A binder for this site must cover exposed nonpolar side chains, including prolines and aromatic rings, while accommodating the charges and backbone groups among them, which give up contact with water at a cost. The target is a pyridoxamine 5'-phosphate oxidase N-terminal domain-containing protein from Giardia intestinalis.

Target sequence: MVDPKLIELNEGAKHIATIAYLNEKGYPDSEPTTVLYTKTLDRLVTAVNKNSAKVKAVTNNPMFTFKIGQPFGDSALVMAKARIIPQGQEPQAFADVWCDQISKYFKGGASDPDMVLLVAEIEDVAWRLKN

Starting minibinder, 91 residues: SKTPQEQMILVPYLVLAFLEIIEMMKTLSEDKVKEIIREVKDLLQSQGPKDKYVDYDEDEMYDNLREIGKEKNVEELLEKYAESLVEKLFS

Backbone model:
């Protein structure tokens, strides 16, 4: 079950978060991404292109973070290991995350052959909440 | 090597960051706000093509955000402004 505070922060940021990972050369790299959920709110996921640098990177070294929340305000750093769900495996998870926010990126819909799910297997959360 | 998804997501990210910067202008000095703008500028530049450099003017960005922050349709104006910044990077 994802902590309700993480969901609150992500909703306040309209599902826009930052993903950071160790790239092919072993250096830190980061970029904005959309963070969504499976419908039981049990997992944080990002729907991404299977050929993206981030997918290649986490296949090599699964350590990554999501920074969820406001860029300069209340946020949380989610420290996790990546698990990739290929298209065709867990079709309900793909249906759960499918929404207007990501539909423009995947022409094939929830079954788009280029879409995979990057799942956060959460190991720790660091909170940055203002007083 | 950014996918269209990775390029397009920069716009809503910038809008979130700019809304916070406008709020910071109420309590922080211009110099401190410009330090934050520099961080956003550096992040934006880091997402562009390796051989592309856009010299975003921090003073101009500060002035634009200050003026946008005075308007009633702030989010709409920020989206258009963010789009222009991203378009320069990938043009």
């Amino acid at each position: 079950m994802v902590d309700p505070k993480l969901i609150e922060l992500n909703e306040g940021a309209k599902h826009i978060a930052t993903i950071a990972y160790l790239n092919e050369k072993g250096y830190p790299d980061s970029e904005p991404t959309t963070v969504l959920y499976t419908k039981t709110l049990d997992r944080l996921v990002t729907a991404v292109n299977k050929n993206s640098a981030k997918v290649k990177a986490v296949t090599n070294n699964p350590m990554f973070t999501f920074k969820i929340g406001q860029p300069f305000g209340d946020s949380a750093l989610v420290m996790a290991k990546a698990r990739i769900i290929p298209q065709g495996q867990e079709p309900q998870a793909f249906a759960d995350v499918w929404c207007d926010q990501i539909s423009k990126y995947f022409k094939g819909g929830a079954s788009d052959p280029d879409m995979v799910l990057l799942v956060a297997e959460i190991e720790d959360v660091a909170w940055r909440l203002k007083n | 090597s950014k996918t269209p998804q990775e390029q397009m997501i920069l716009v809503p990210y910038l809008v979130l960051a700019f809304l916070e910067i406008i709020e910071m202008m109420k309590t922080l000095s211009e110099d401190k706000v410009k330090e934050i703008i520099r961080e956003v500028k550096d992040l934006l530049q880091s997402q562009g093509p390796k051989d592309k450099y856009v010299d975003y003017d921090e003073d101009e960005m500060y002035d634009n955000l200050r003026e946008i922050g005075k308007e009633k349709n702030v989010e709409e104006l920020l989206e258009k402004y963010a789009e222009s910044l991203v378009e320069k990077l990938f043009s």

All structures and binding outcomes here come from computation, not measurement. Each round mutates the working design, the best so far, which is initially the starting sequence.

Q: Round 1 changes glutamine 5 to arginine and tyrosine 13 to glutamine, both in the binder's first helix. Gln5 hydrogen-bonds to the target's Ala47 backbone and touches its Tyr105; Tyr13 covers target Ile16, Pro32 and Pro71. What happens?

A: The modelled interface deteriorates sharply, leaving no reliable placement for the binder. Lost nonpolar coverage may contribute, but the two effects cannot be separated.

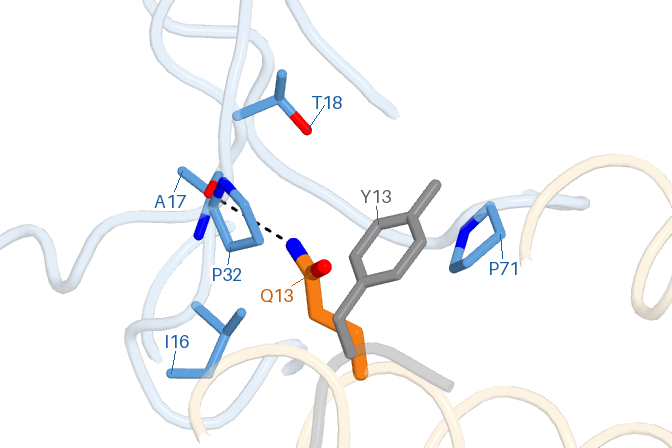
Tyrosine 13 (gray) to glutamine (orange), with target Ile16, Pro32 and Pro71 (blue). The close-ups each come from a single predicted structure, whose polar contacts are dashed; some don't hold up in repeat predictions, and the text doesn't count them.

Q: Round 2 changes only glutamine 5 to asparagine, beside target Ala47 and Tyr105. How does the shorter amide fare?

A: It is predicted to weaken binding greatly, and the complex becomes uncertain. Since the amide remains, its reach probably matters.

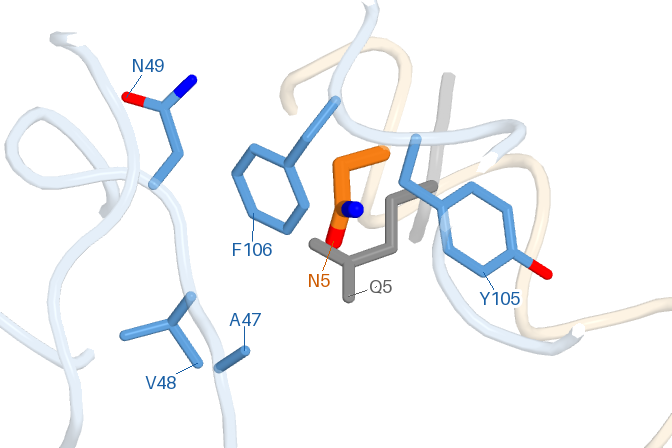
Glutamine 5 to asparagine, with target Ala47, Asn49 and Tyr105.

Q: Round 3 changes tyrosine 13 to methionine and valine 40 to methionine. Tyr13 lies against target Ile16, Pro32 and Pro71; Val40, in the second helix, meets target Phe72. What follows?

A: The pair is predicted to be severely damaging, with no dependable bound structure. Flexible chains may be poor substitutes for these shapes, though either mutation could be responsible.

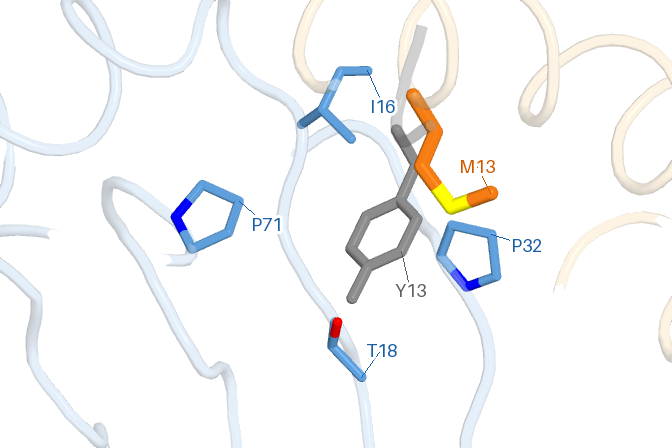
Tyrosine 13 to methionine, with target Ile16, Pro32 and Pro71.

Q: Round 4 combines glutamine 5 to methionine, by target Ala47 and Tyr105, with leucine 16 to phenylalanine, where the first helix touches target Ala13, Ile16 and Pro71. What is the effect?

A: Predicted binding weakens drastically, and the contacts become unreadable. The missing amide or crowding by the ring could explain it.

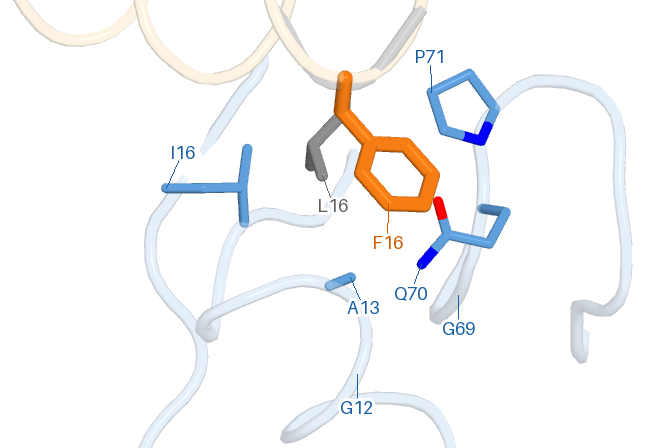
Leucine 16 to phenylalanine, overlaid on the earlier pose, with target Ala13, Ile16 and Pro71.

Q: Round 5 changes leucine 16 to methionine at that same nonpolar patch, and glutamine 47 to leucine. Gln47, in the second helix, hydrogen-bonds to the target's Ser30 backbone and rests against its Glu31. How does the design respond?

A: Its modelled interface deteriorates badly, and its placement is unclear. Leucine cannot make that hydrogen bond, a plausible but unisolated cause.

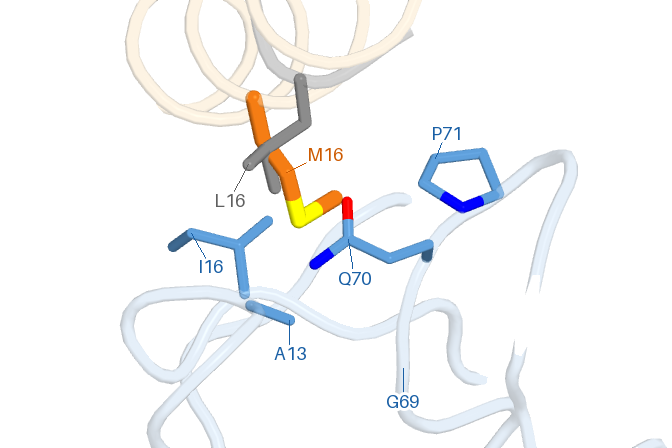
Leucine 16 to methionine, with target Ala13, Ile16 and Pro71.

Q: What comes of round 6, glutamine 5 to phenylalanine, at the contact with target Ala47 and Tyr105?

A: The mutation is predicted to be highly damaging, and no convincing complex forms. An aromatic neighbour apparently cannot compensate for the lost amide.

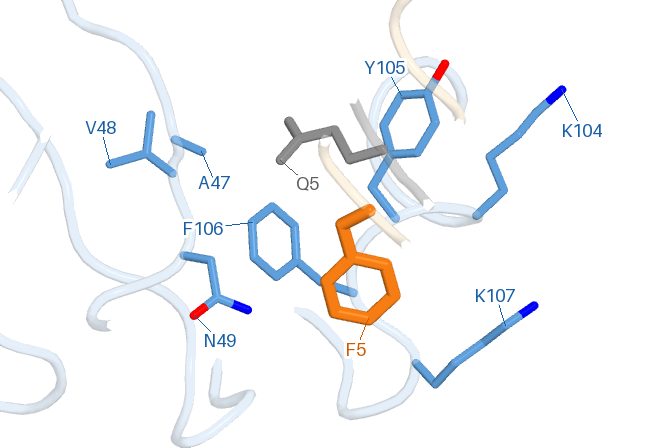
Glutamine 5 to phenylalanine, with target Ala47, Tyr105 and Phe106.

Q: Round 7 changes lysine 2 to tyrosine and glutamate 20 to tyrosine. Lys2, in a loop, forms a salt bridge with target Glu31. Glu20, in the first helix, lies along target Gln70, Pro71 and Phe72, hydrogen-bonding to the Phe72 and Gly73 backbone. What results?

A: Binding is predicted to weaken steeply, with no trustworthy geometry. Losing either polar interaction could account for this.

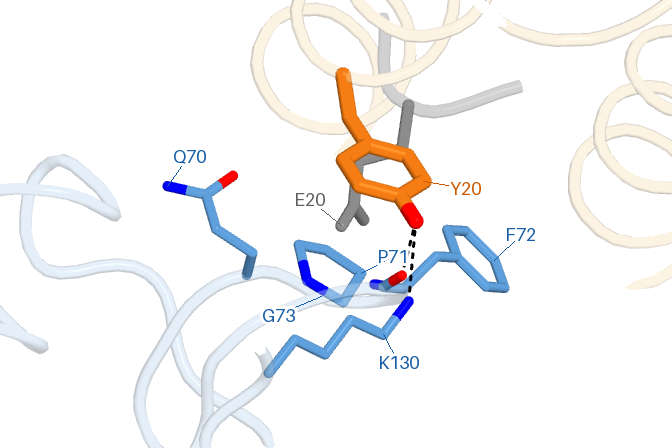
Glutamate 20 to tyrosine, with target Gln70, Pro71, Phe72 and Gly73.

Q: Round 8 changes glutamate 39 to histidine and glutamine 47 to methionine in the second helix. Glu39 grazes target Phe72, while Gln47 meets target Ser30 and Glu31. How does this compare?

A: The modelled interface deteriorates. His39 makes no lasting contact, Met47 rests on target Glu31 and Pro32, and binder Tyr13 leaves target Pro71. The new packing may not repay the lost hydrogen bond to Ser30.

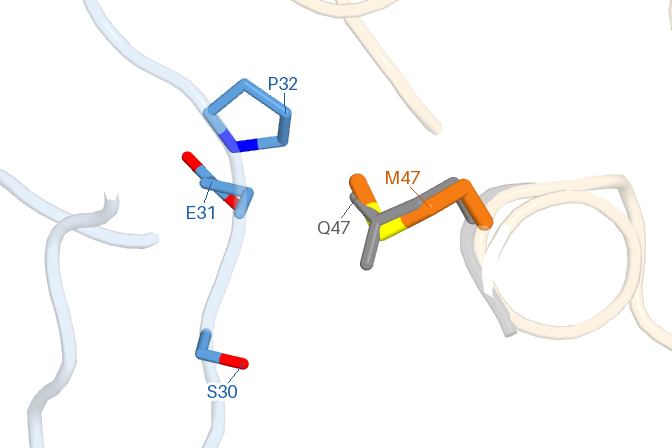
Glutamine 47 to methionine, with target Ser30, Glu31 and Pro32.

Q: Round 9 changes isoleucine 9 to lysine, where the first helix presses against target Ile16, Pro32 and Thr33. What does that do?

A: It is predicted to be very damaging, leaving the binder without a clear position. Burying a charge on this largely nonpolar patch is the likely cost.

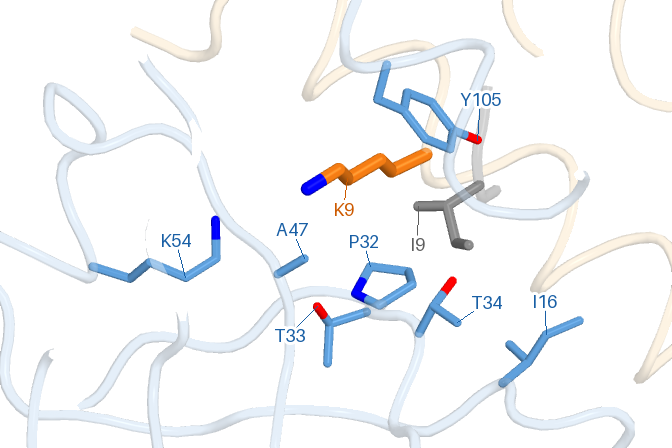
Isoleucine 9 to lysine, with target Ile16, Pro32 and Thr33.

Q: How about round 10, glutamine 5 to histidine, again at target Ala47 and Tyr105?

A: Predicted binding weakens, so the starting sequence remains the working design. His5 touches target Tyr105 and Phe106 but lacks the Ala47 hydrogen bond, which probably matters. Binder Tyr13 also loses target Pro71.

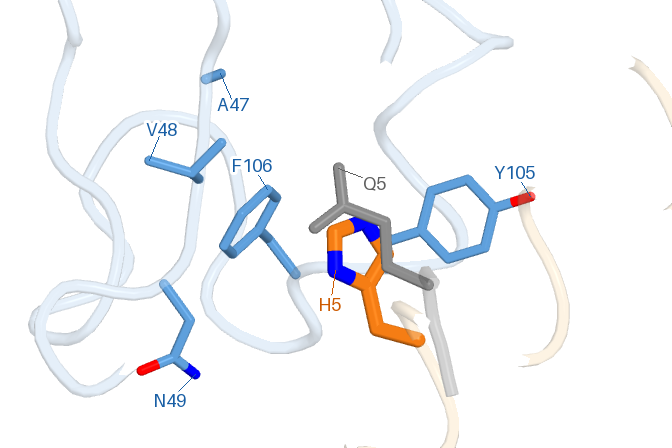
Glutamine 5 to histidine, with target Ala47, Tyr105 and Phe106.

Q: Round 11 changes leucine 43 to phenylalanine, at a second-helix position with no consistent target contact. What happens?

A: The modelled interface improves, and this becomes the working design. Phe43 reaches target Pro32, and aromatic rings pack well against proline, a likely source of the gain. Binder Tyr13 again loses target Pro71, so that contact appears dispensable.

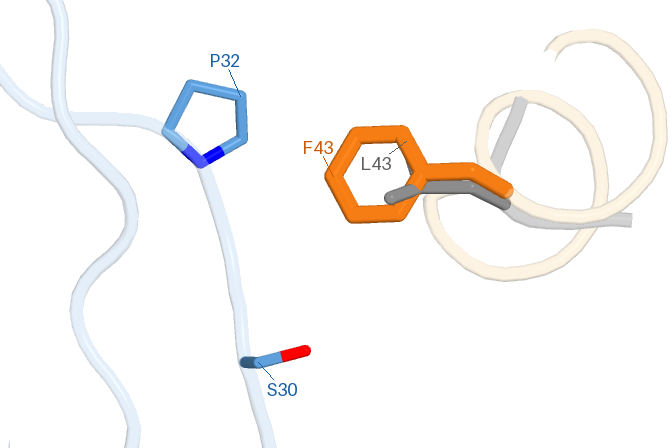
Leucine 43 to phenylalanine, with target Ser30 and Pro32.

Q: Round 12 changes glutamate 6 to tyrosine. Glu6, in the first helix, pairs with target Lys54 but sits near the like charge of target Glu31. What is the net effect?

A: Binding is predicted to weaken greatly, and no reliable arrangement emerges. A bulky neutral ring may suit this charged patch poorly.

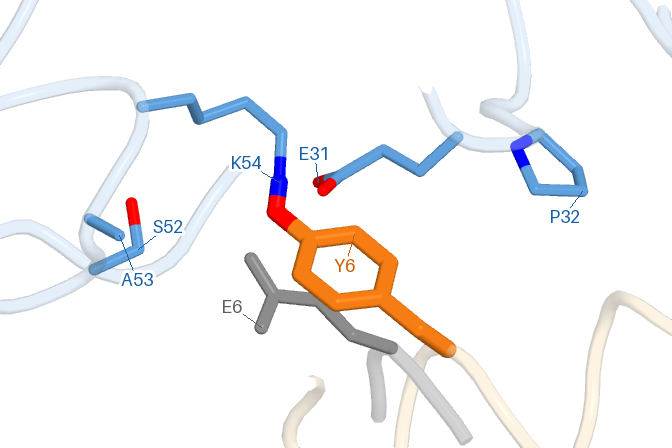
Glutamate 6 to tyrosine, with target Glu31 and Lys54.

Q: Round 13 changes isoleucine 9 to valine and isoleucine 36 to proline. Ile9 now touches target Pro32, Thr33 and Tyr105; Ile36, in the second helix, touches target Phe72. How does the pair fare?

A: It is predicted to be advantageous, and both mutations are kept. Val9 retains Pro32 and Thr33, Pro36 retains Phe72, and binder Ile21 also reaches that ring. Smaller side chains may let the helices settle closer, though neither mutation can be credited alone.

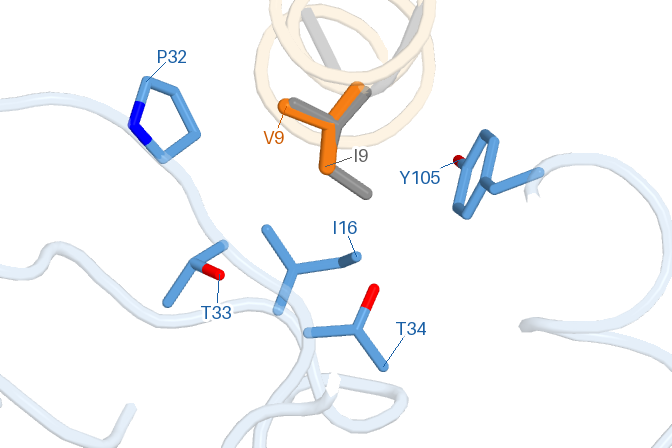
Isoleucine 9 to valine, with target Pro32, Thr33 and Tyr105.

Q: Round 14 changes glutamate 6 to arginine, reversing the charge beside target Glu31 and Lys54. What follows?

A: The reversal is predicted to be tolerated, with essentially no change, and is not kept. Arg6 forms salt bridges with target Asp29 and Glu31, while binder Tyr13 gains target Thr18 and binder Phe43 gains Glu31. Losing the bridge to Lys54, and that from binder Lys2 to Glu31, may cancel these gains.

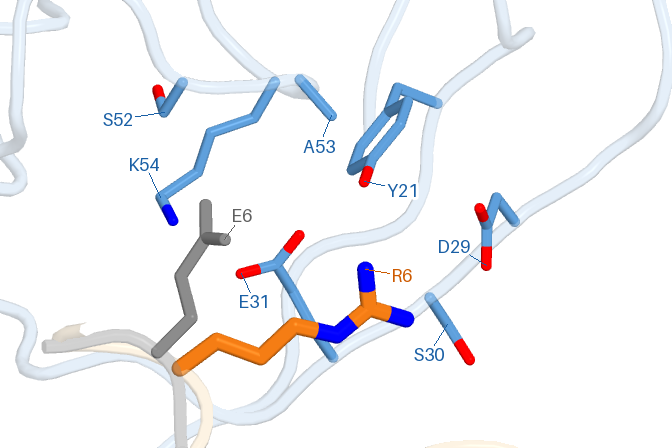
Glutamate 6 to arginine, with target Asp29, Glu31 and Lys54.

Q: Round 15 combines tyrosine 13 to glutamine, over target Ile16 and Pro32, with valine 40 to arginine, against target Phe72. What is the result?

A: The modelled interface deteriorates severely, and its contacts cannot be assigned. Both mutations put strongly polar groups on nonpolar surfaces, so either may be at fault.

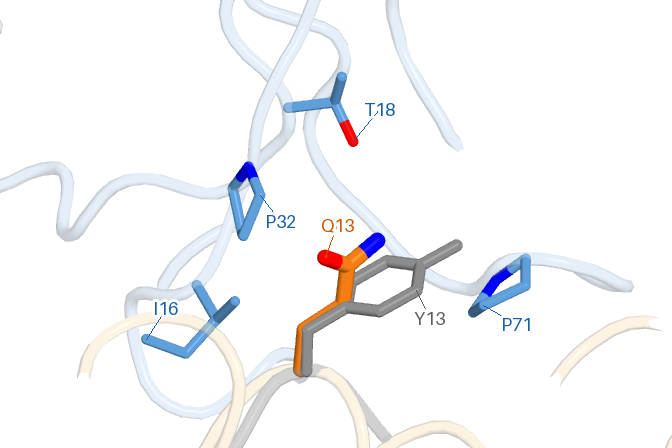
Tyrosine 13 to glutamine, with target Ile16 and Pro32.

Q: What does round 16, proline 36 to valine, do at the contact with target Phe72?

A: It is predicted to weaken binding, so proline stays. Val36 still touches Phe72, but binder Ile21 and Glu39 no longer do. Proline may shape the helix so that these residues gather around the ring.

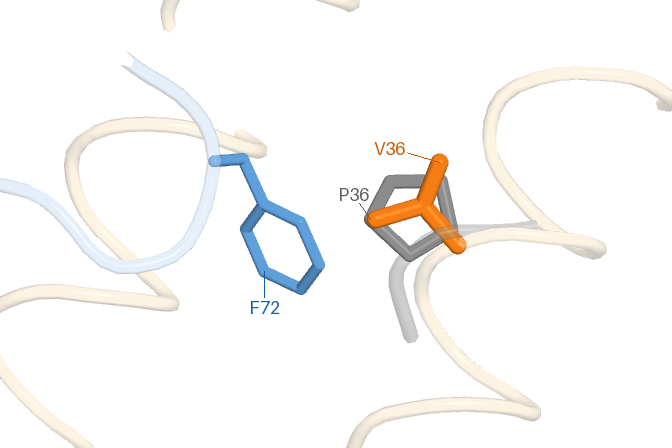
Proline 36 to valine, with target Phe72.

Q: Round 17 changes glutamine 7 to lysine in the first helix and glutamate 87 to lysine in the fourth. Neither original residue steadily touches the target. How does the design respond?

A: The modelled interface improves, and both are carried forward. Neither lysine makes a lasting target contact, although binder Gln5 gains a hydrogen bond to target Asn49 and binder Phe43 reaches target Glu31. The contacts do not explain how the mutations bring this about.

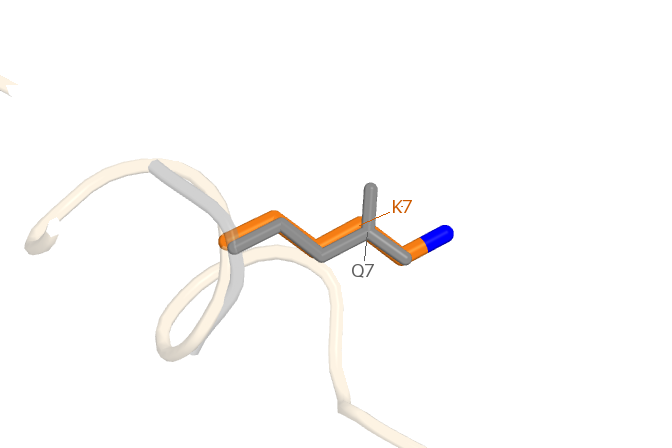
Glutamine 7 to lysine, with no target residue close enough to show.

Q: Round 18 changes glutamine 5 to leucine and glutamine 47 to tyrosine. Gln5 now hydrogen-bonds to target Asn49 and the Tyr105 backbone, lying against Tyr105 and Phe106; Gln47 still meets target Ser30 and Glu31. What happens?

A: The pair is predicted to be heavily damaging, with no credible bound structure, and is dropped. Removing one or both hydrogen-bonding amides is the likely cause.

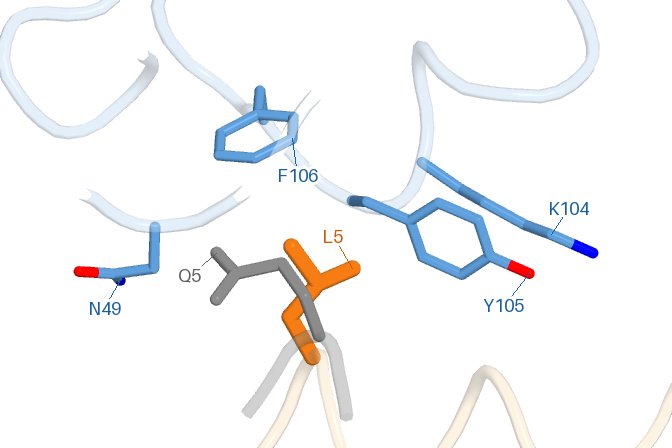
Glutamine 5 to leucine, overlaid on the earlier pose, with target Asn49, Tyr105 and Phe106.

The best design comes from round 17 and carries Lys7, Val9, Pro36, Phe43 and Lys87. Its interface is confidently modelled and predicted to be far better than the starting one.

Final sequence: SKTPQEKMVLVPYLVLAFLEIIEMMKTLSEDKVKEPIREVKDFLQSQGPKDKYVDYDEDEMYDNLREIGKEKNVEELLEKYAESLVKKLFS

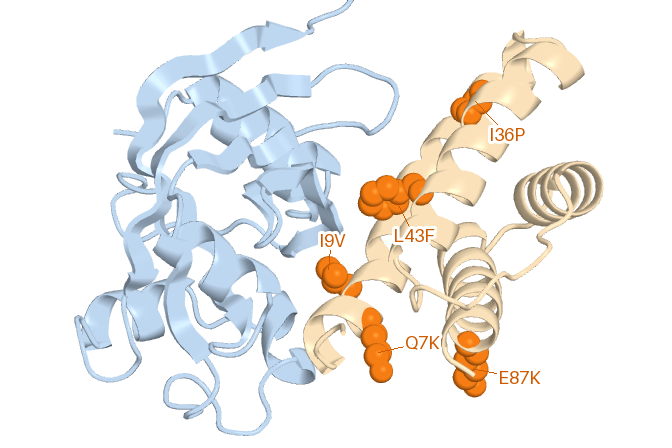
The final complex, with the target pale blue, the binder pale orange and the changed side chains as orange spheres.

The predictions favor a nonpolar centre with precisely placed polar groups around it. On the binder, small Val9 and aromatic Tyr13 and Phe43 cover target Pro32, while Leu16 meets target Ala13 and Pro71. Binder Ile21, Met24, Pro36 and Val40 surround target Phe72, with proline preferred over valine at 36.

The clearest polar preference is glutamine at binder position 5. Binder Glu20 and Gln47 hydrogen-bond to the target backbone and look worth keeping, although they, like Tyr13, Leu16 and Val40, are only ever mutated in pairs. Position 6 accepts glutamate or arginine, each finding an opposite charge. The predictions argue against tyrosine there, lysine at position 9, and trading the binder's hydrogen-bonding side chains for nonpolar bulk.